A proline in a strand of the target, the TonB C-terminal domain-containing protein from Denitratisoma sp. DHT3, touches all three helices of a 67-residue minibinder. Every structure and binding outcome here is a prediction, with no experimental measurement behind it.

Target: MAPLVPAPSEPMAIHHAPQPPVAATSVARQADAASAPIVTAARFDADYLRNPTPAYPPASRRFNEEGSVLLRVLVSAGGSPLRVEVRQGSGYRRLDEAAREAVARWRFVPARLGAEPVEAWVEVPVEFSLAS

Starting binder: MSKIERMIHELNKSPRGARLVAEFWRQNQALVRATADGDRSAERATERALMRAHRAMMREYRRIMAQ

Predicted structure:
């Protein structure tokens, strides 16, 4: 076109602008989503951590008390247990306390947001069974 | 191998046990993200899912060990 084409064939109202190329906004949103950090929970089950099994309380063994405890552990970015709370008890206070006391001495692989270790809660199951 | 490591190992030997272990870890991962996002609704949902997964996982483990 020798003359200037001030009005391309493209209907102006339809595109209303290369500016709302939502593409730029969409790309930004996609990039944000694609760059969202990968999350990993704290770990407690690796053999190299050497986490000892909670001791079965002798009275609990004598009275055939069994059950499982779900603990909630606040793990520091360095892998230390900062708080240990009973989230779901076994039904026996002795078992719950034995689990809490043992896990308070455990070590953890810290949680991560991407490559960054972070302080985070992890829930830890402890089973007390006489059949084992 | 620690007792918790052994428990997870035994659960992973069957498809049902493996699904329960995977769900438990998936929910622990979701808890970290919900907390980081400040999403209290997701936190509470994740905590309920963890209680369910814990009970199911321990029930399955006791069933396996009773065989």
């Amino acid at each position: 076109m020798a003359p200037l084409v001030p009005a391309p064939s493209e209907p102006m109202a339809i595109h209303h602008a290369p500016q709302p190329p939502v593409a730029a906004t969409s790309v930004a949103r996609q990039a944000d989503a694609a760059s969202a950090p990968i999350v990993t929970a704290a770990r407690f089950d690796a053999d190299y951590l050497r986490n000892p099994t909670p001791a079965y309380p002798p009275a609990s063994r004598r009275f055939n008390e069994e059950g499982s405890v779900l603990l909630r552990v606040l793990v520091s970015a360095g892998g230390s247990p900062l708080r240990v709370e009973v989230r779901q008890g076994s039904g026996y206070r002795r078992l719950d306390e034995a689990a809490r006391e043992a896990v308070a001495r455990w070590r953890f692989v810290p949680a991560r947001l991407g490559a960054e270790p972070v302080e985070a809660w992890v829930e830890v199951p402890v089973e007390f069974s006489l059949a084992s | 191998m620690s007792k918790i490591e052994r428990m997870i190992h035994e659960l992973n030997k069957s498809p049902r046990g493996a699904r329960l272990v995977a769900e438990f870890w998936r929910q622990n991962q979701a808890l970290v993200r919900a907390t980081a996002d400040g999403d209290r609704s997701a936190e509470r949902a994740t905590e309920r899912a963890l209680m369910r997964a814990h009970r199911a996982m321990m029930r399955e483990y006791r069933r396996i060990m009773a065989q």

Each candidate is made by mutating the running best, which at first is the starting binder.

Problem: Binder K3, in helix 1, touches target T53 and forms a backbone hydrogen bond with it. Does K3V reduce predicted binding?

Solution: Yes, it reduces it. Valine keeps both interactions and reaches target E127, but binder E5 and I8 lose contacts with target D47 and D45, respectively. That disturbance along helix 1 may outweigh the gains.

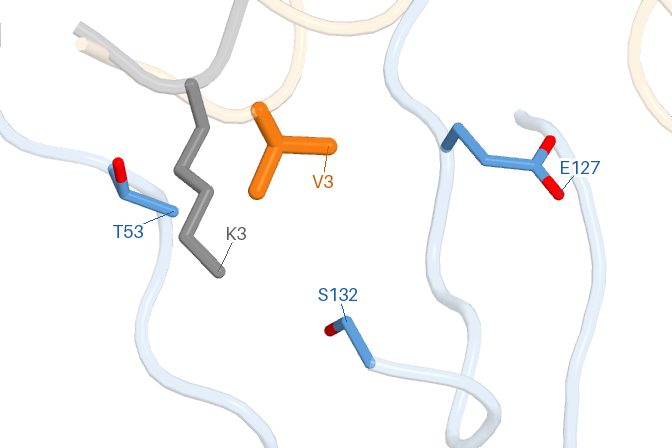
K3V beside target T53 and E127, with the old side chain gray, the new one orange and target residues blue. Here and below, any dashes link polar atoms that lie close in one sampled model; the discussion ignores those that don't recur across predictions.

Problem: In helix 2, binder F24 lies against target L70, E123 and the proline, P125, while binder L31 touches target W121. Where does F24Y/L31F land relative to the running best?

Solution: Far below it in the prediction, with no reliable placement on the target. Added bulk may crowd the interface, but neither mutation can be singled out.

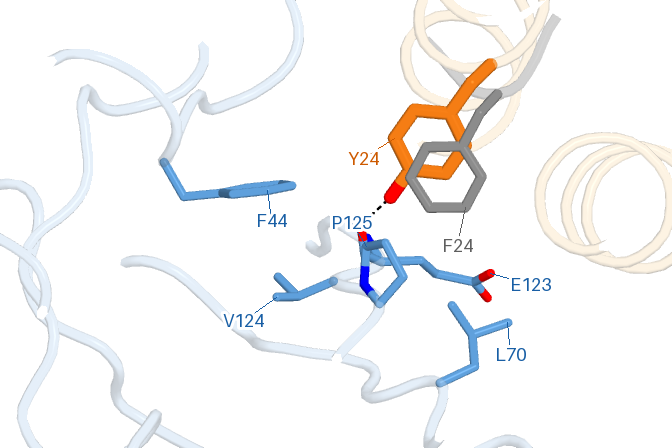
F24Y among target F44, L70, E123 and P125.

Problem: Binder K3 and L31 contact target T53 and W121, respectively. Does K3R/L31A do anything to predicted binding at all?

Solution: Yes, it weakens it. Arginine still touches target T53 but loses the backbone hydrogen bond, and the short alanine makes no lasting contact. Either loss could matter.

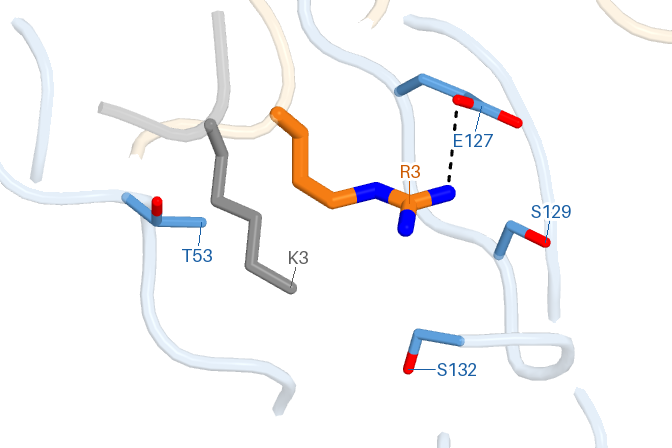
K3R near target T53 and E127.

Problem: Binder E5, in helix 1, rests against target D45 and D47 and hydrogen-bonds to the latter's backbone. Does E5K reduce predicted binding?

Solution: No, it increases it, and E5K is carried forward. Lysine forms a salt bridge with target D47. Removing a negative charge from beside this acidic loop probably relieves repulsion.

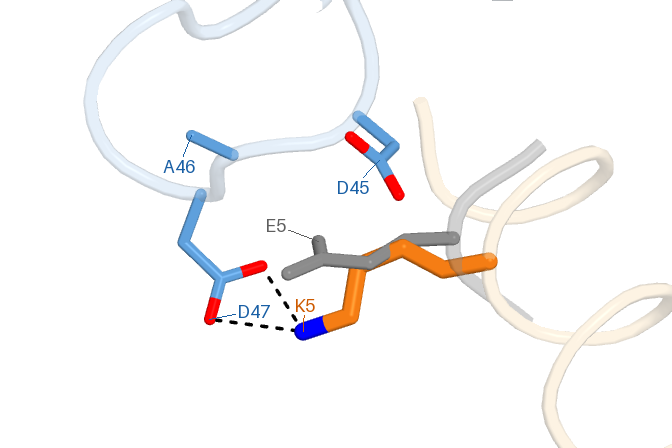
E5K beside target D45, A46 and D47.

Problem: Binder M1, at the chain's tip, has no steady partner, while L31 touches target W121. Where does M1L/L31Y land relative to the running best?

Solution: Far below it in predicted binding. The new leucine finds no partner either. Tyrosine keeps target W121, touches E123 and hydrogen-bonds to R72, but binder F24 loses target E123 and binder H54 loses its hydrogen bond to target Q88. The ring may unsettle its neighbours, though its effect is not isolated.

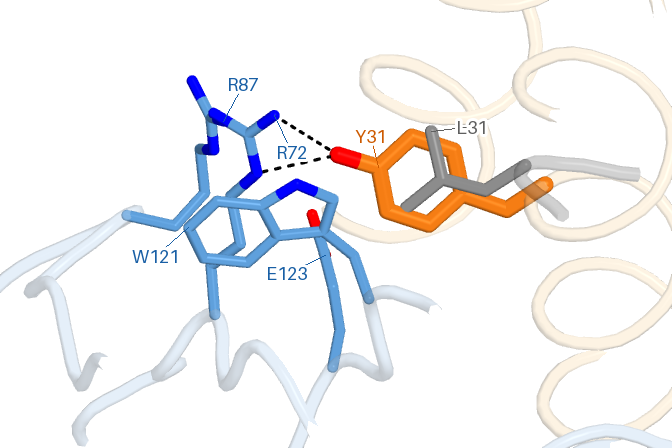
L31Y with target R72, W121 and E123.

Problem: Binder K5 pairs with target D47. Binder H54, in helix 3, hydrogen-bonds to target S68 and Q88 and touches L70 and P125. Does K5Q/H54F change predicted binding at all?

Solution: Yes, it strengthens it greatly, and both mutations join the running best. Glutamine hydrogen-bonds to target D47 and the D45 backbone, while phenylalanine nestles against target S68, V69, L70, Q88 and P125. A nonpolar ring plausibly suits this partly greasy patch, and binder position 5 remains free of negative charge, but the credit cannot be divided.

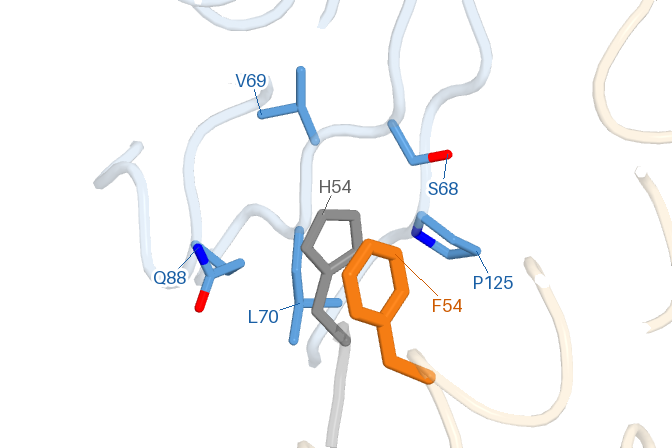
H54F among target S68, V69, L70, Q88 and P125.

Problem: Binder N28, in helix 2, touches target V122 and hydrogen-bonds to the backbone of target E123. Does N28F reduce predicted binding?

Solution: Yes, sharply, and no dependable bound arrangement emerges. Phenylalanine cannot replace the amide's hydrogen bond and is probably too large to sit so near the strand.

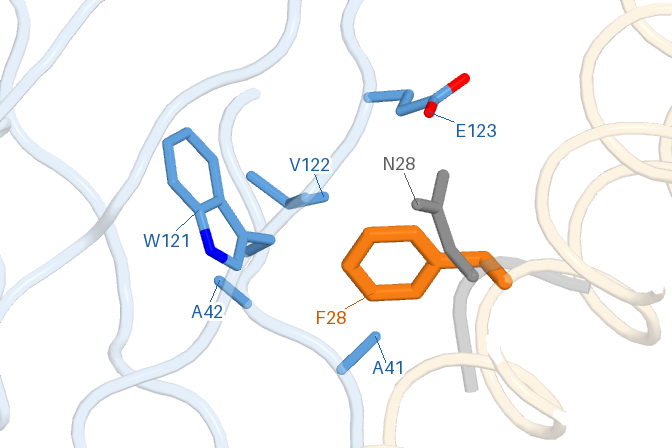
N28F laid onto the earlier design's pose, near target V122 and E123.

Problem: Binder R33, in helix 2, touches target V39 and hydrogen-bonds to the backbone of target P37. Where does R33K land relative to the running best?

Solution: On par in the prediction, so arginine stays. Lysine keeps the contact with target V39 without the hydrogen bond, suggesting that this bond contributes little.

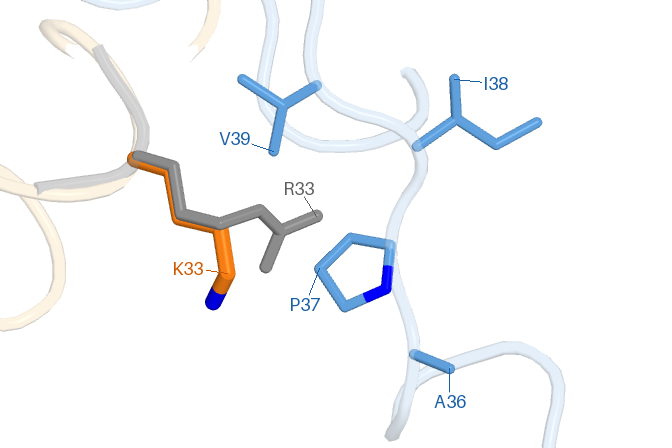
R33K beside target P37 and V39.

Problem: Binder V32, in helix 2, sits among target V39, A41, A111 and A120. Binder L50, in helix 3, touches target E123. Does V32E/L50I affect predicted binding at all?

Solution: Yes, it weakens it greatly. Isoleucine still touches target E123, but glutamate loses target A111 and A120, and neighbouring helix 2 contacts disappear. Placing a charge among nonpolar groups is a likely cost, although L50I may contribute.

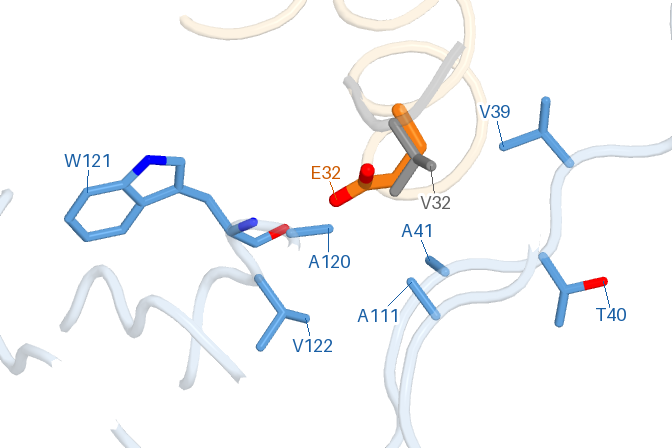
V32E among target V39, A41, A111 and A120.

Problem: Binder V32 occupies that same nonpolar patch, while R40, in helix 3, has no steady target contact. Does V32M/R40K reduce predicted binding?

Solution: Yes, it reduces it. Lysine stays unengaged, and methionine trades target A41 for R112. Binder L31 and A36 lose target W121 and L113, respectively, perhaps because the longer methionine nudges helix 2 away.

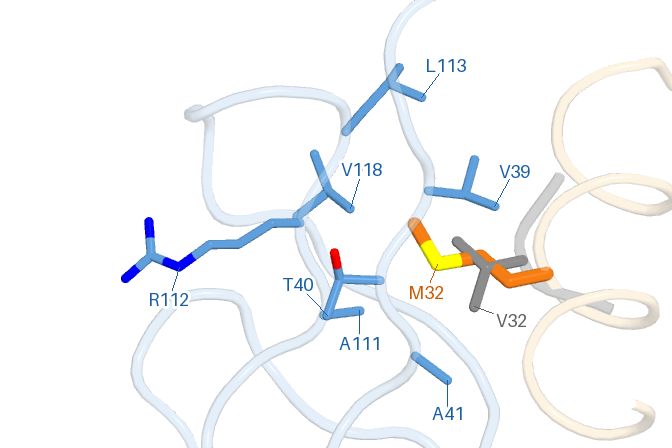
V32M with target V39, A111, R112 and L113.

Problem: Binder E47, in helix 3, forms salt bridges with target R72 and R87 but lies near the like charge of target E123. Where does E47I land relative to the running best?

Solution: Above it in predicted binding, so E47I is kept. Isoleucine leans on target L70 and R87, and the binder shifts, bringing its first two residues against target D47, N51 and W106. Nonpolar contact, reduced repulsion and the new seating may together outweigh the salt bridges.

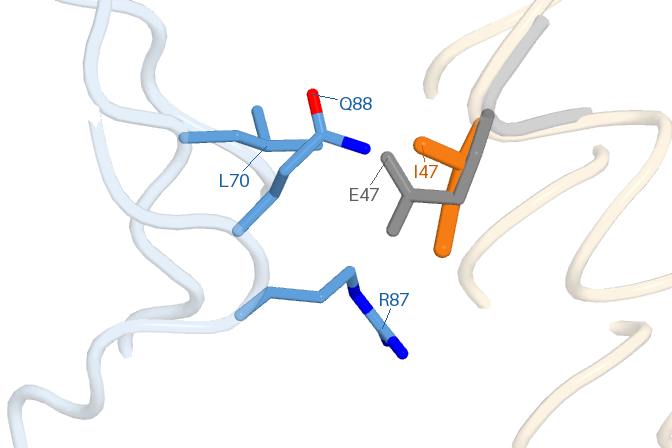
E47I near target L70 and R87, with the old binder laid onto the new pose.

Problem: Binder Q29, in helix 2, now touches target A41. Does Q29Y do anything to predicted binding?

Solution: Not really, it is neutral, and glutamine stays. Tyrosine touches the same alanine, so its larger ring apparently adds little.

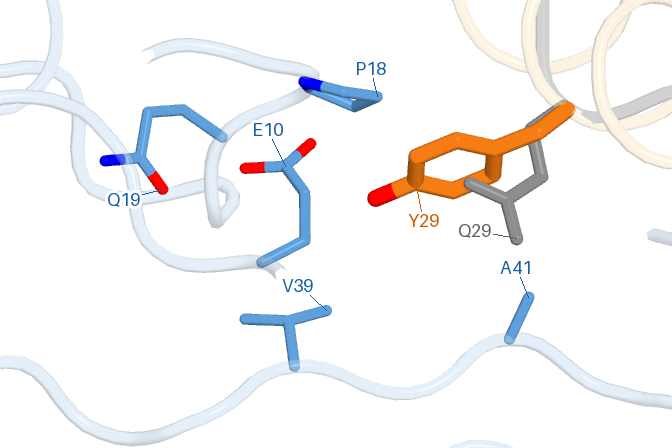
Q29Y near target V39 and A41.

Problem: Binder L50 now rests against target L70 and E123. Does L50F reduce predicted binding?

Solution: No, it holds, and the running best is unchanged. Phenylalanine adds target P125, but binder I47 loses target L70 and binder M51 loses target P125. The ring seems to gain at its neighbours' expense.

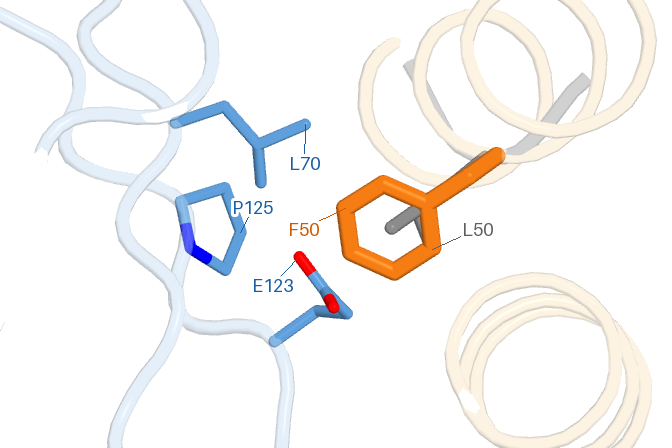
L50F with target L70, E123 and P125.

Problem: Binder M1 now touches target D47. Where does M1N land relative to the running best?

Solution: On par in predicted binding, so methionine remains. Asparagine hydrogen-bonds to the backbone of target D47, apparently an even exchange for the former packing.

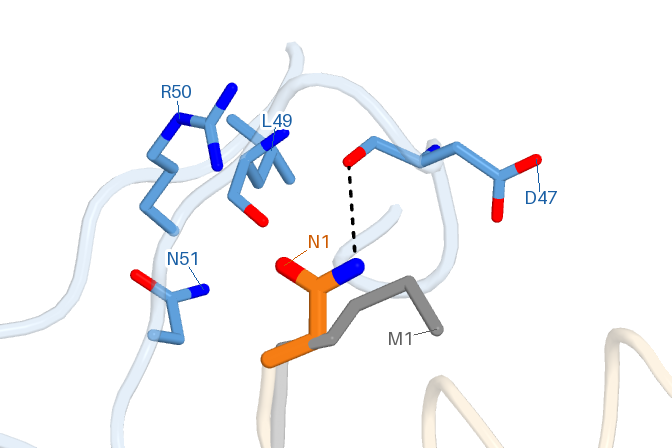
M1N near target D47, L49 and N51.

Problem: Binder M51, in helix 3, lies across target L70 and P125. Does M51N alter predicted binding at all?

Solution: Yes, it weakens it greatly. Asparagine only grazes the target, and the binder shifts, losing the contacts of its first two residues. A short polar side chain probably cannot cover this nonpolar surface.

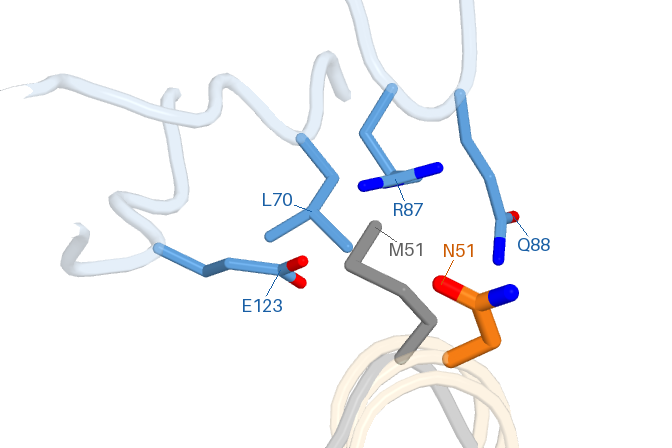
M51N near target L70, R87, Q88 and E123, with the old binder laid onto the new pose.

Problem: Binder W25, in helix 2, covers target R43, F44 and D45, hydrogen-bonding to the last. Binder L50 touches target L70 and E123. Does W25N/L50N reduce predicted binding?

Solution: Yes, by a large margin. The binder moves, its N25 finds no steady partner, and its N50 scarcely reaches the target. Losing two broad nonpolar surfaces is a plausible cause, though their shares are unknown.

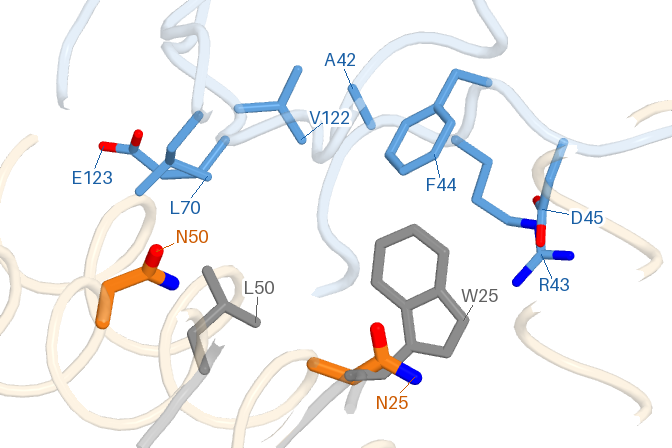
W25N/L50N with target R43, F44, D45, L70 and E123.

Problem: Binder N28 hydrogen-bonds to the backbone of target E123, and binder F54 now touches target P125 and E127. Where does N28F/F54L land relative to the running best?

Solution: Far below it in the prediction, with the binder's placement uncertain. N28F alone has a similar effect on an earlier design, so it may suffice here, leaving the effect of F54L unresolved.

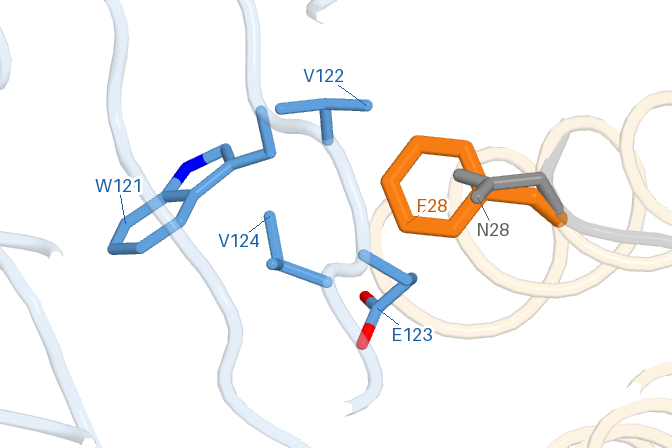
N28F overlaid on the earlier design's pose, beside target V122, E123 and V124.

The overall best is the E47I candidate, which carries E5Q/E47I/H54F relative to the start and is predicted to bind far better, with a confidently modelled interface.

Final binder: MSKIQRMIHELNKSPRGARLVAEFWRQNQALVRATADGDRSAERATIRALMRAFRAMMREYRRIMAQ

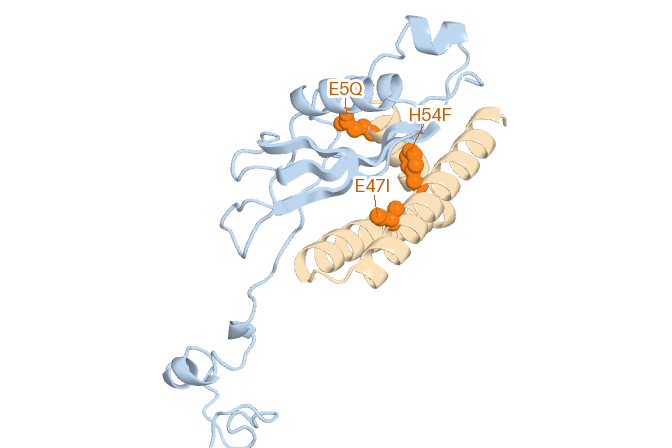
The final complex, with the target pale blue, the binder pale orange and side chains that differ from the start as orange spheres.

The predictions favor a nonpolar face on helix 3, with binder I47, L50, M51 and F54 covering the strands around target L70 and P125. Single mutations support isoleucine at 47 and methionine at 51, and position 50 accepts leucine or phenylalanine. The evidence for F54 comes from paired mutations. Beside target D45 and D47, binder position 5 does better without a negative charge, as lysine or, alongside F54, glutamine.

On helix 2, the favored design keeps N28 as a small hydrogen-bonding partner for the backbone of target E123, and the aromatic binder residues F24 and W25 against target F44. Binder positions 1, 29 and 33 tolerate the substitutions tried. The predictions argue against valine at 3, phenylalanine at 28 and asparagine at 51. Less certainly, because the mutations come in pairs, they also discourage replacing binder F24, W25 or L31, or putting a longer or charged side chain at 32.